Researcher: The target is a STAS domain-containing protein from Alicyclobacillaceae.

Target sequence: MSLSVQVTQASPQSAVVKVEGEVDIFTVDHLLAAIEKCNAKTIVLNCEGLVFIDSTGIGLLLRKMVELKEQGINVTFDSVPEPIDAILDEMGIYEILDELNGR

Starting minibinder sequence: DEFEFLREIIRRYFPNKSESQVERAFQILKKNKIFMFIFRHIIKKNGKKERLEKLLFGLIHAFIEEILNQ

Modelled complex:
């Protein structure tokens, strides 16, 4: 299982975390660490290269997103491939994020 | 009812724990606002369907340190 994560500071207040490969119990801590290191109020997860994510990765990522929102930091998905997008939508993940961010 | 569903998911996640251990885990998770926020939205969208078990196991795993450290 491999994951590649690249952080780019898009502006003084925003960062892009580019995610390539697979997110699971073996790799998710690498993604979470990269998110935690961002010095930004808006973090965009560019998922163009994301090929797999399991329930462990989803659970830990969701927890992190909610924790960061409580700190005033917004984390959003971008460029989610259709197979993964359909899974996240079916699981209700986008509804959780809408509630979290749309208030 | 949502509380009994959560207990059932905890029992399945920890099949070798006693009922008192399951209840302790339940109380820890019930008091955790972030866990309950996510849990409620998952079951609101999807109900109590069997296919949710893996997602809910992932959610419980995301809070495993709270359960084990309490």
């Amino acid at each position: 299982m491999s994951l590649s994560v690249q952080v780019t500071q898009a502006s003084p207040q925003s960062a892009v975390v580019k995610v390539e490969g697979e997110v699971d119990i073996f790799t998710v801590d690498h993604l979470l660490a990269a998110i935690e290191k961002c010095n930004a109020k808006t973090i965009v997860l560019n998922c163009e290269g994301l090929v797999f994510i399991d329930s462990t990765g989803i659970g830990l990522l969701l927890r992190k997103m909610v924790e960061l929102k409580e700190q005033g930091i917004n984390v959003t998905f971008d460029s989610v491939p259709e197979p993964i997008d359909a899974i996240l939508d079916e699981m209700g993940i986008y509804e959780i994020l809408d509630e979290l961010n749309g208030r | 009812d949502e509380f009994e569903f959560l207990r059932e998911i905890i029992r399945r996640y920890f099949p070798n724990k006693s009922e008192s251990q399951v209840e302790r885990a339940f109380q820890i998770l019930k008091k955790n606002k972030i866990f309950m926020f996510i849990f409620r939205h998952i079951i609101k969208k999807n109900g109590k369907k069997e296919r949710l078990e893996k997602l809910l196991f992932g959610l419980i795993h995301a809070f495993i340190e709270e359960i084990l450290n309490q």

Modeller: The structures and all effects on binding come from computation, not from experiment.

Researcher: What does Leu55Phe, in the binder's fourth helix, do in the first trial?

Modeller: It comes out far behind the starting design in the prediction. Leucine rests against the target's Ile58 and Met91. Phenylalanine keeps both and reaches target Ser55 and Ile93, while binder Ile42 meets target Ile96. The added contacts bring no benefit, perhaps because a rigid ring fits this spot poorly. The starting design remains the running best.

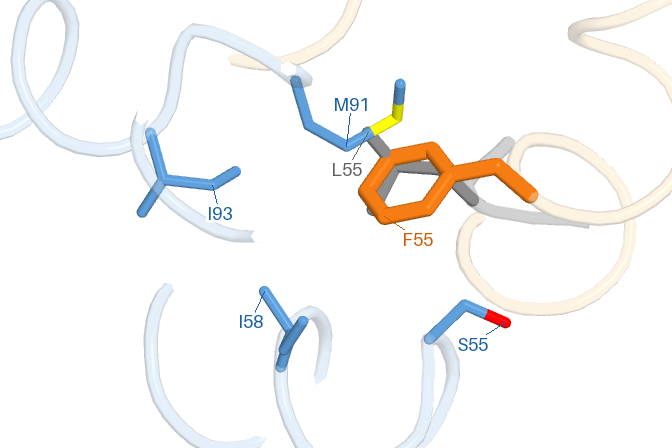
Leu55Phe beside target Ser55, Ile58, Met91 and Ile93, with the old side chain gray, the new one orange and target residues blue. Dashes in these pictures mark polar contacts in a single prediction; the text goes by what most predictions agree on, which may be fewer bonds.

Researcher: And Ile64Val, farther along that helix?

Modeller: Predicted binding is about the same. Neither side chain makes lasting contact with the target, so removing a methyl group probably matters little to the interface. Ile64 stays.

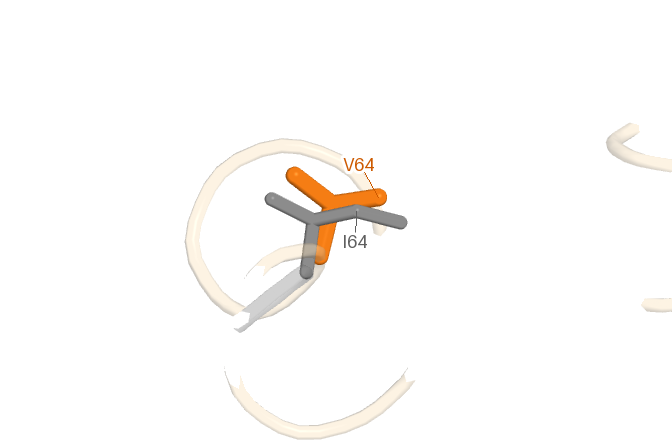
Ile64Val, with no target residue close enough to draw.

Researcher: What about Phe37Lys and Ile38Val in the third helix, together with Asn46Ser in the following loop?

Modeller: That combination is a better predicted binder and becomes the running best. Phe37 lies against the target's Val66, Glu99 and Leu100, whereas lysine lies along target Ile96 and forms a salt bridge with Glu99. Ile38 touches target Leu62 and Val66, while valine touches Met91. Asn46 hydrogen-bonds to the backbone of target Met91, and serine bonds to Glu90 instead.

The binder also shifts on the target. Its Ile34 leaves target Glu67 and Glu70 and gains Leu62, and its His41 trades target Glu99 for Met91 and Gly92. Lysine plausibly suits this spot, with a carbon chain for the hydrophobic surface and a positive tip for the acid, but no single replacement can take the credit.

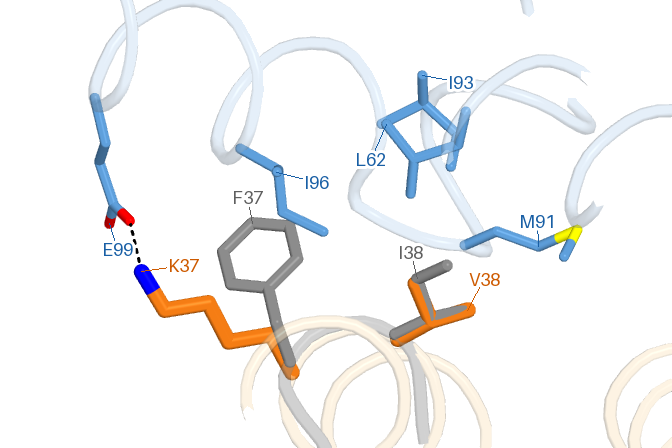
Phe37Lys and Ile38Val near target Leu62, Met91, Ile93, Ile96 and Glu99, with the old binder laid onto the new pose.

Researcher: How does Lys54Glu, in the fourth helix, compare with that design?

Modeller: It is level with the running best in the prediction. Lysine and glutamate both only graze the target's Ser55, which may be why reversing the charge makes so little difference. The replacement is not kept.

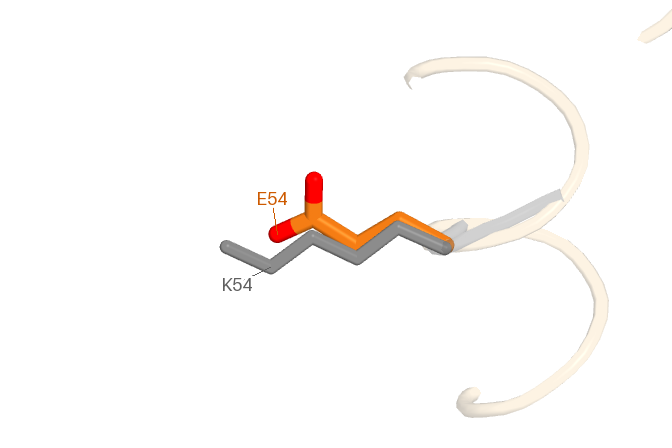
Lys54Glu, with no target residue near enough to show.

Researcher: What happens with His61Gln, also in the fourth helix?

Modeller: It is expected to enhance affinity. Histidine sits against the target's Ile25 and Thr56. Glutamine preserves those contacts and adds a hydrogen bond to Thr56. Its flexible side chain probably places a polar group where the ring cannot. Gln61 joins Lys37, Val38 and Ser46 in the running best.

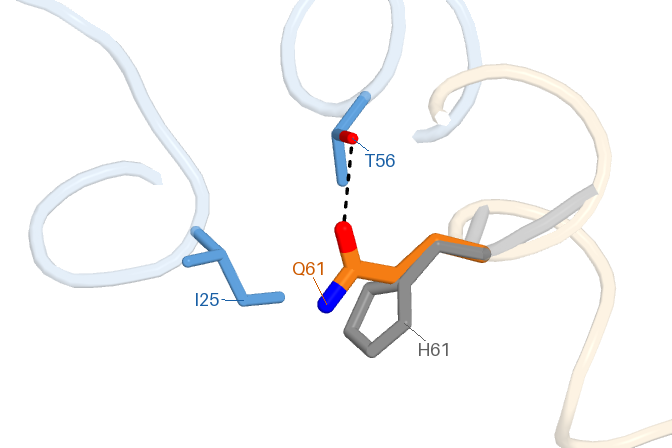
His61Gln beside target Ile25 and Thr56.

Researcher: And Ser20Glu, in the second helix?

Modeller: Predicted affinity is essentially unchanged. Neither residue engages the target consistently, so the added negative charge has no evident partner there. Ser20 is retained.

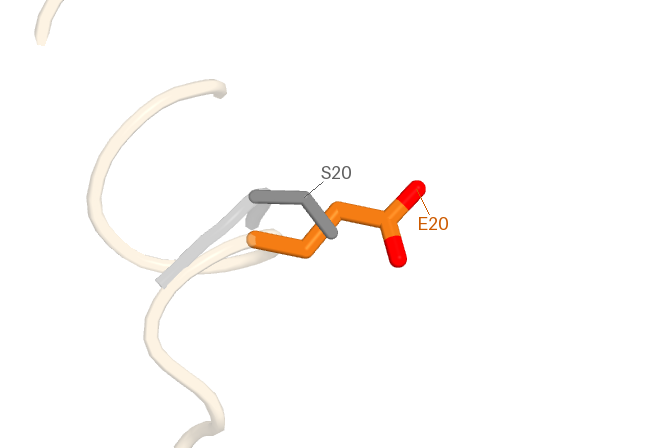
Ser20Glu, with no target residue within drawing range.

Researcher: What does Lys37Glu do in the third helix?

Modeller: It is predicted to impair binding severely, and the variant cannot be placed reliably on the target. Lysine runs along the target's Ile96 and pairs with Glu99. Glutamate would remove that salt bridge and put one negative charge beside another, a likely cause of the loss. Lys37 stays.

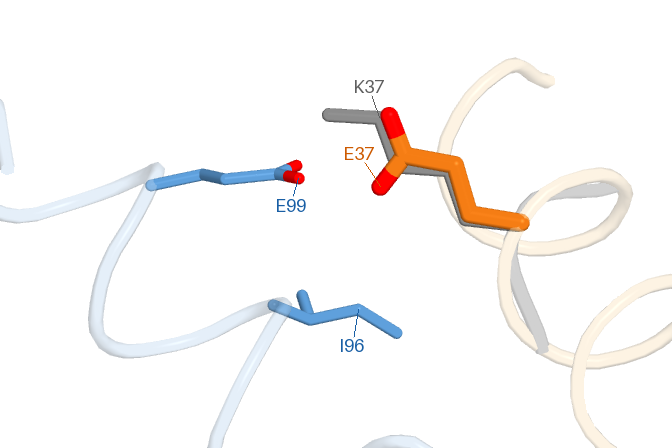
Lys37Glu near target Ile96 and Glu99, with the variant laid onto the earlier design's pose.

Researcher: Suppose the fourth helix takes Gly58Ser, Ala62His and Phe63Tyr together?

Modeller: The result is a much poorer predicted binder, with no dependable docking arrangement. In the running best, the backbone of Gly58 hydrogen-bonds to target Thr56. Binder Ala62 nestles against target Thr56, Gly59 and Leu60, and its backbone bonds to Arg63. Binder Phe63 leans on that same arginine. Larger side chains at 58 and 62 may crowd the closely approaching helices, though the tyrosine's new hydroxyl could also contribute. The effects cannot be separated, and none of the replacements is kept.

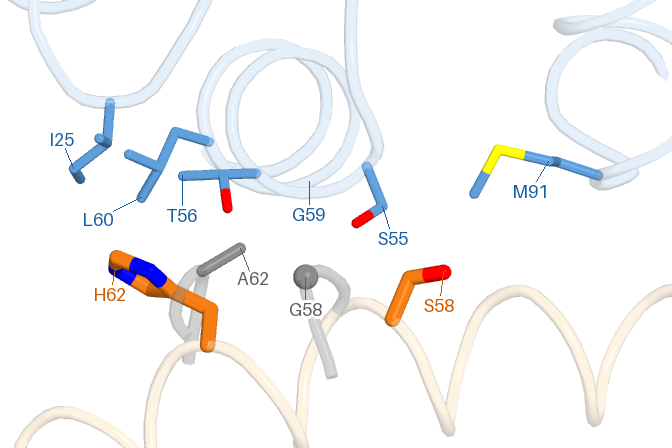
Ala62His and Gly58Ser near target Ile25, Ser55, Thr56, Gly59, Leu60 and Met91.

Researcher: What about Asn32Asp in a loop, with Glu53Arg and Lys54Ala in the fourth helix?

Modeller: This trial falls far behind in the prediction and is set aside. Binder positions 32 and 53 have no persistent target contact before or after, and position 54 only brushes target Ser55 either way. Elsewhere, binder Arg51 gains packing against target Glu90, and binder Phe63 against target Gly59. The contacts do not explain the loss.

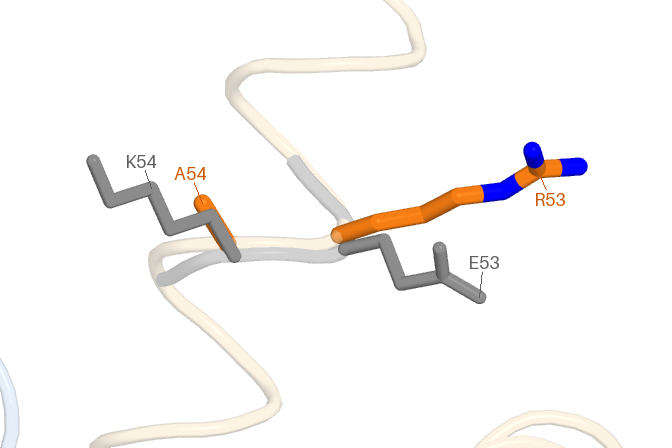
Lys54Ala and Glu53Arg, with no target residue close enough to draw.

Researcher: How does Val38Glu fare, in the third helix?

Modeller: It is expected to reduce affinity sharply, and the modelled binding position becomes uncertain. Valine makes a hydrophobic contact with the target's Met91. Glutamate would bring a charge into that nonpolar patch, where giving up its surrounding water is probably costly. Val38 remains.

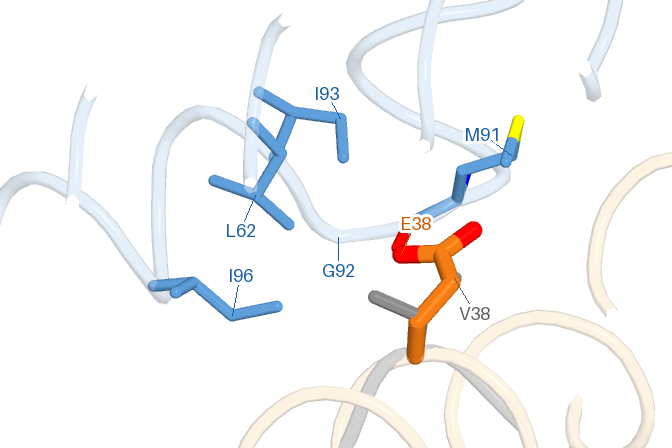
Val38Glu near target Leu62, Met91, Gly92, Ile93 and Ile96, with the variant laid onto the earlier design's pose.

Researcher: And Lys30Ser, in the second helix?

Modeller: Predicted binding holds about steady. Neither residue stays in touch with the target. Binder Glu66 gains some packing against target Arg63, already its salt-bridge partner, without evident benefit. The running best keeps Lys30.

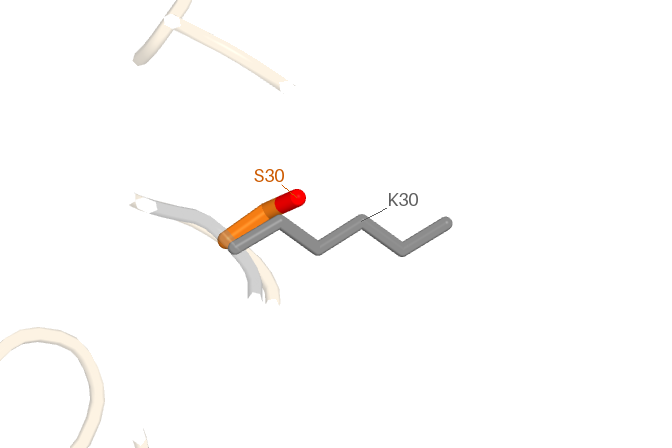
Lys30Ser, with no target residue near enough to show.

Researcher: What comes of Phe63Glu, in the fourth helix?

Modeller: It makes a far poorer predicted binder, whose placement on the target is unreliable. The binder's phenylalanine lies against the target's Arg63. Glutamate might seem a natural partner for arginine, but binder Glu66 already fills that role. The ring probably supplies a broad nonpolar surface that glutamate cannot, and may also support the binder's own fold. Phe63 is retained.

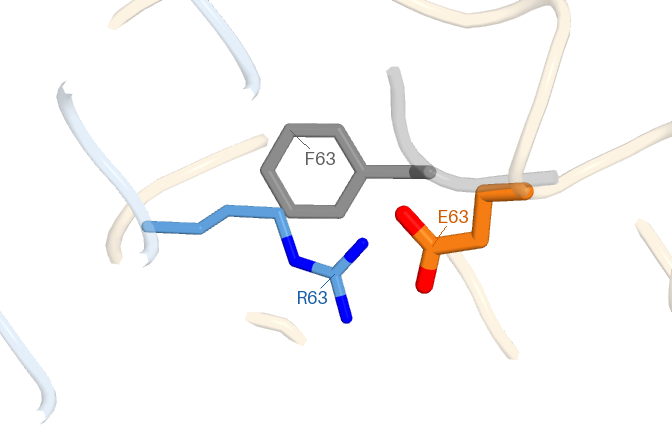
Phe63Glu beside target Arg63, with the variant laid onto the earlier design's pose.

Researcher: What if the third helix carries Lys33Pro, Lys37Arg and Val38Ser?

Modeller: Together they are predicted to impair binding greatly. Binder position 33 has no regular target contact with either residue. Arg37 keeps lysine's contacts with target Ile96 and Glu99 and adds a salt bridge to Glu95. Ser38 exchanges valine's hydrophobic contact with target Met91 for a hydrogen bond to its backbone. Binder His41 gains hydrogen bonds to the backbone of target Asp89, Glu90 and Gly92, while binder Gly58 loses its bond to target Thr56.

The new polar contacts may not make up for the lost hydrophobic one, or proline may disturb the helix. This trial cannot single out a cause, and the running best stands.

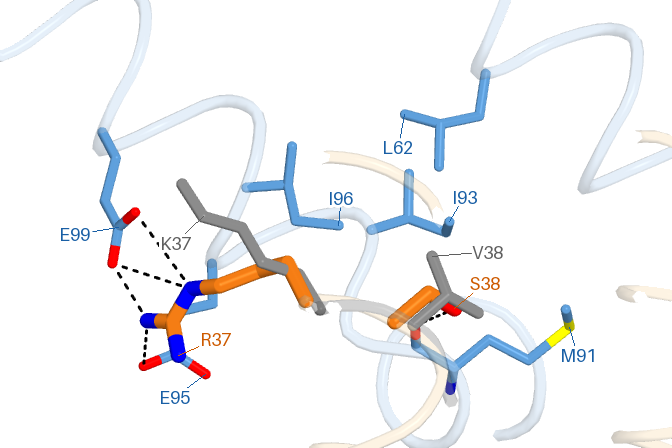
Lys37Arg and Val38Ser near target Leu62, Met91, Ile93, Glu95, Ile96 and Glu99.

Researcher: Does Ile64Val behave differently now that the running best has changed?

Modeller: Again, predicted binding is much the same. Both isoleucine and valine still lack a stable target contact at this fourth-helix position, and Ile64 stays.

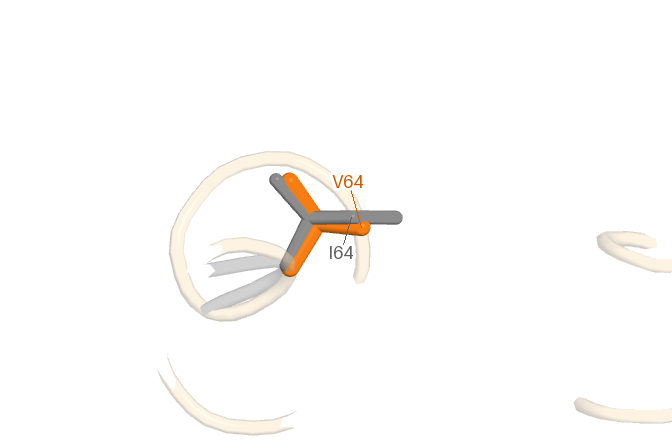
Ile64Val in the updated binder, with no target residue within drawing range.

Researcher: What about His41Asn, in the third helix?

Modeller: It comes out roughly even in the prediction. Histidine touches the target's Met91 and Gly92 and hydrogen-bonds to Glu95. Asparagine keeps the packing but drops the hydrogen bond, and binder Lys45 loses its salt bridge to target Asp89. Those polar links therefore seem dispensable here, perhaps because water can substitute for them. His41 remains in the running best.

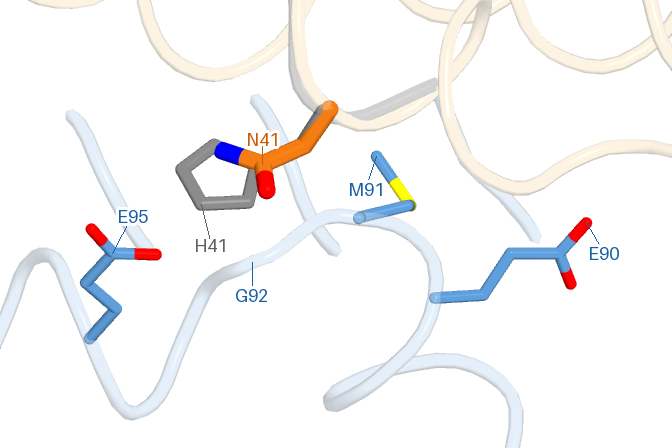
His41Asn near target Glu90, Met91, Gly92 and Glu95.

Researcher: And His41Tyr in the third helix, with Arg51Lys and Leu55Tyr in the fourth?

Modeller: That set is expected to reduce affinity substantially and is not adopted. Tyr41 lies against target Gly92 and Glu95, losing histidine's contact with Met91 and its hydrogen bond to Glu95. Lys51 keeps arginine's salt bridge to target Glu90. In the running best, the backbone of binder Leu55 bonds to target Ser55. Tyrosine instead presses against target Ser55, Ile87, Glu90 and Met91 and hydrogen-bonds to Glu90. Binder Ser46 loses its own bond to that glutamate, while binder Lys54 gains a backbone bond to target Ser55.

The result echoes Leu55Phe, suggesting that an aromatic ring fits poorly at binder position 55, although the other replacements may share the blame.

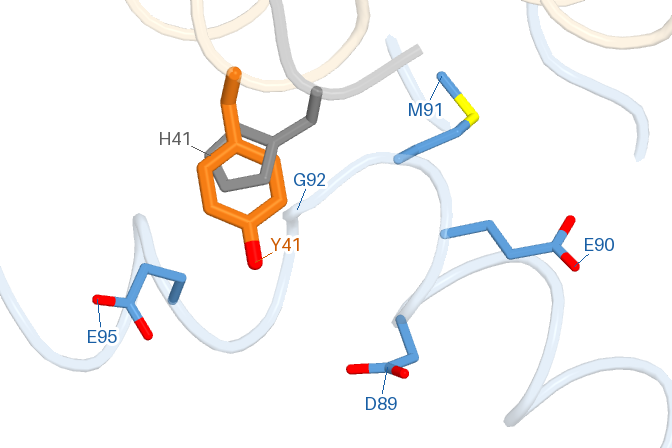
His41Tyr near target Asp89, Glu90, Met91, Gly92 and Glu95.

Researcher: Which design is best overall?

Modeller: The one carrying Phe37Lys, Ile38Val, Asn46Ser and His61Gln. It is a better predicted binder than the starting design, and its interface is modelled with confidence.

Final sequence: DEFEFLREIIRRYFPNKSESQVERAFQILKKNKIFMKVFRHIIKKSGKKERLEKLLFGLIQAFIEEILNQ

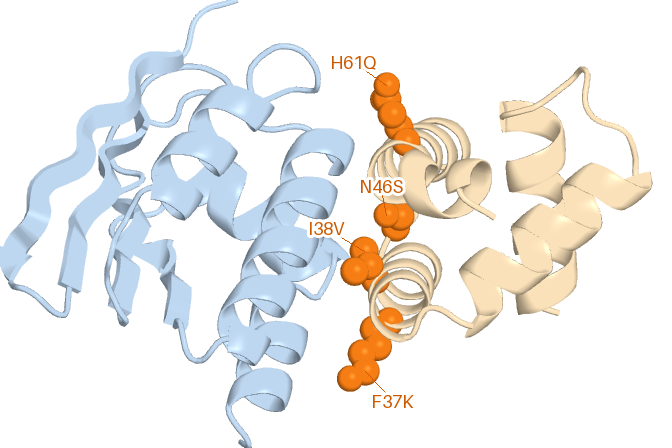
The whole final complex, with the target pale blue, the binder pale orange and side chains that differ from the start as orange spheres.

Researcher: What does this target want from a binder?

Modeller: The predictions favor hydrophobic contact bordered by well-placed polar groups. On the binder's third helix, Ile34 covers target Leu62 and Val66, while Val38 and Ile42 meet Met91. Position 37 suits a long, positive side chain that crosses target Ile96 to reach Glu99, and position 41 accepts histidine or asparagine. Binder Lys45, Ser46 and Arg51 engage the target's acidic Asp89 and Glu90.

On the binder's fourth helix, the predictions favor leucine at 55 and glutamine at 61, where it hydrogen-bonds to target Thr56. Small residues at 58 and 62 seem preferable, though they are only varied in combination. Binder Phe63 and Glu66 give target Arg63 a ring to lie against and an opposite charge.

The predictions argue against glutamate at binder positions 37, 38 and 63, and against an aromatic ring at 55. The single replacements at 20, 30, 54 and 64 offer no predicted gain, and extra contacts alone do not ensure better predicted binding.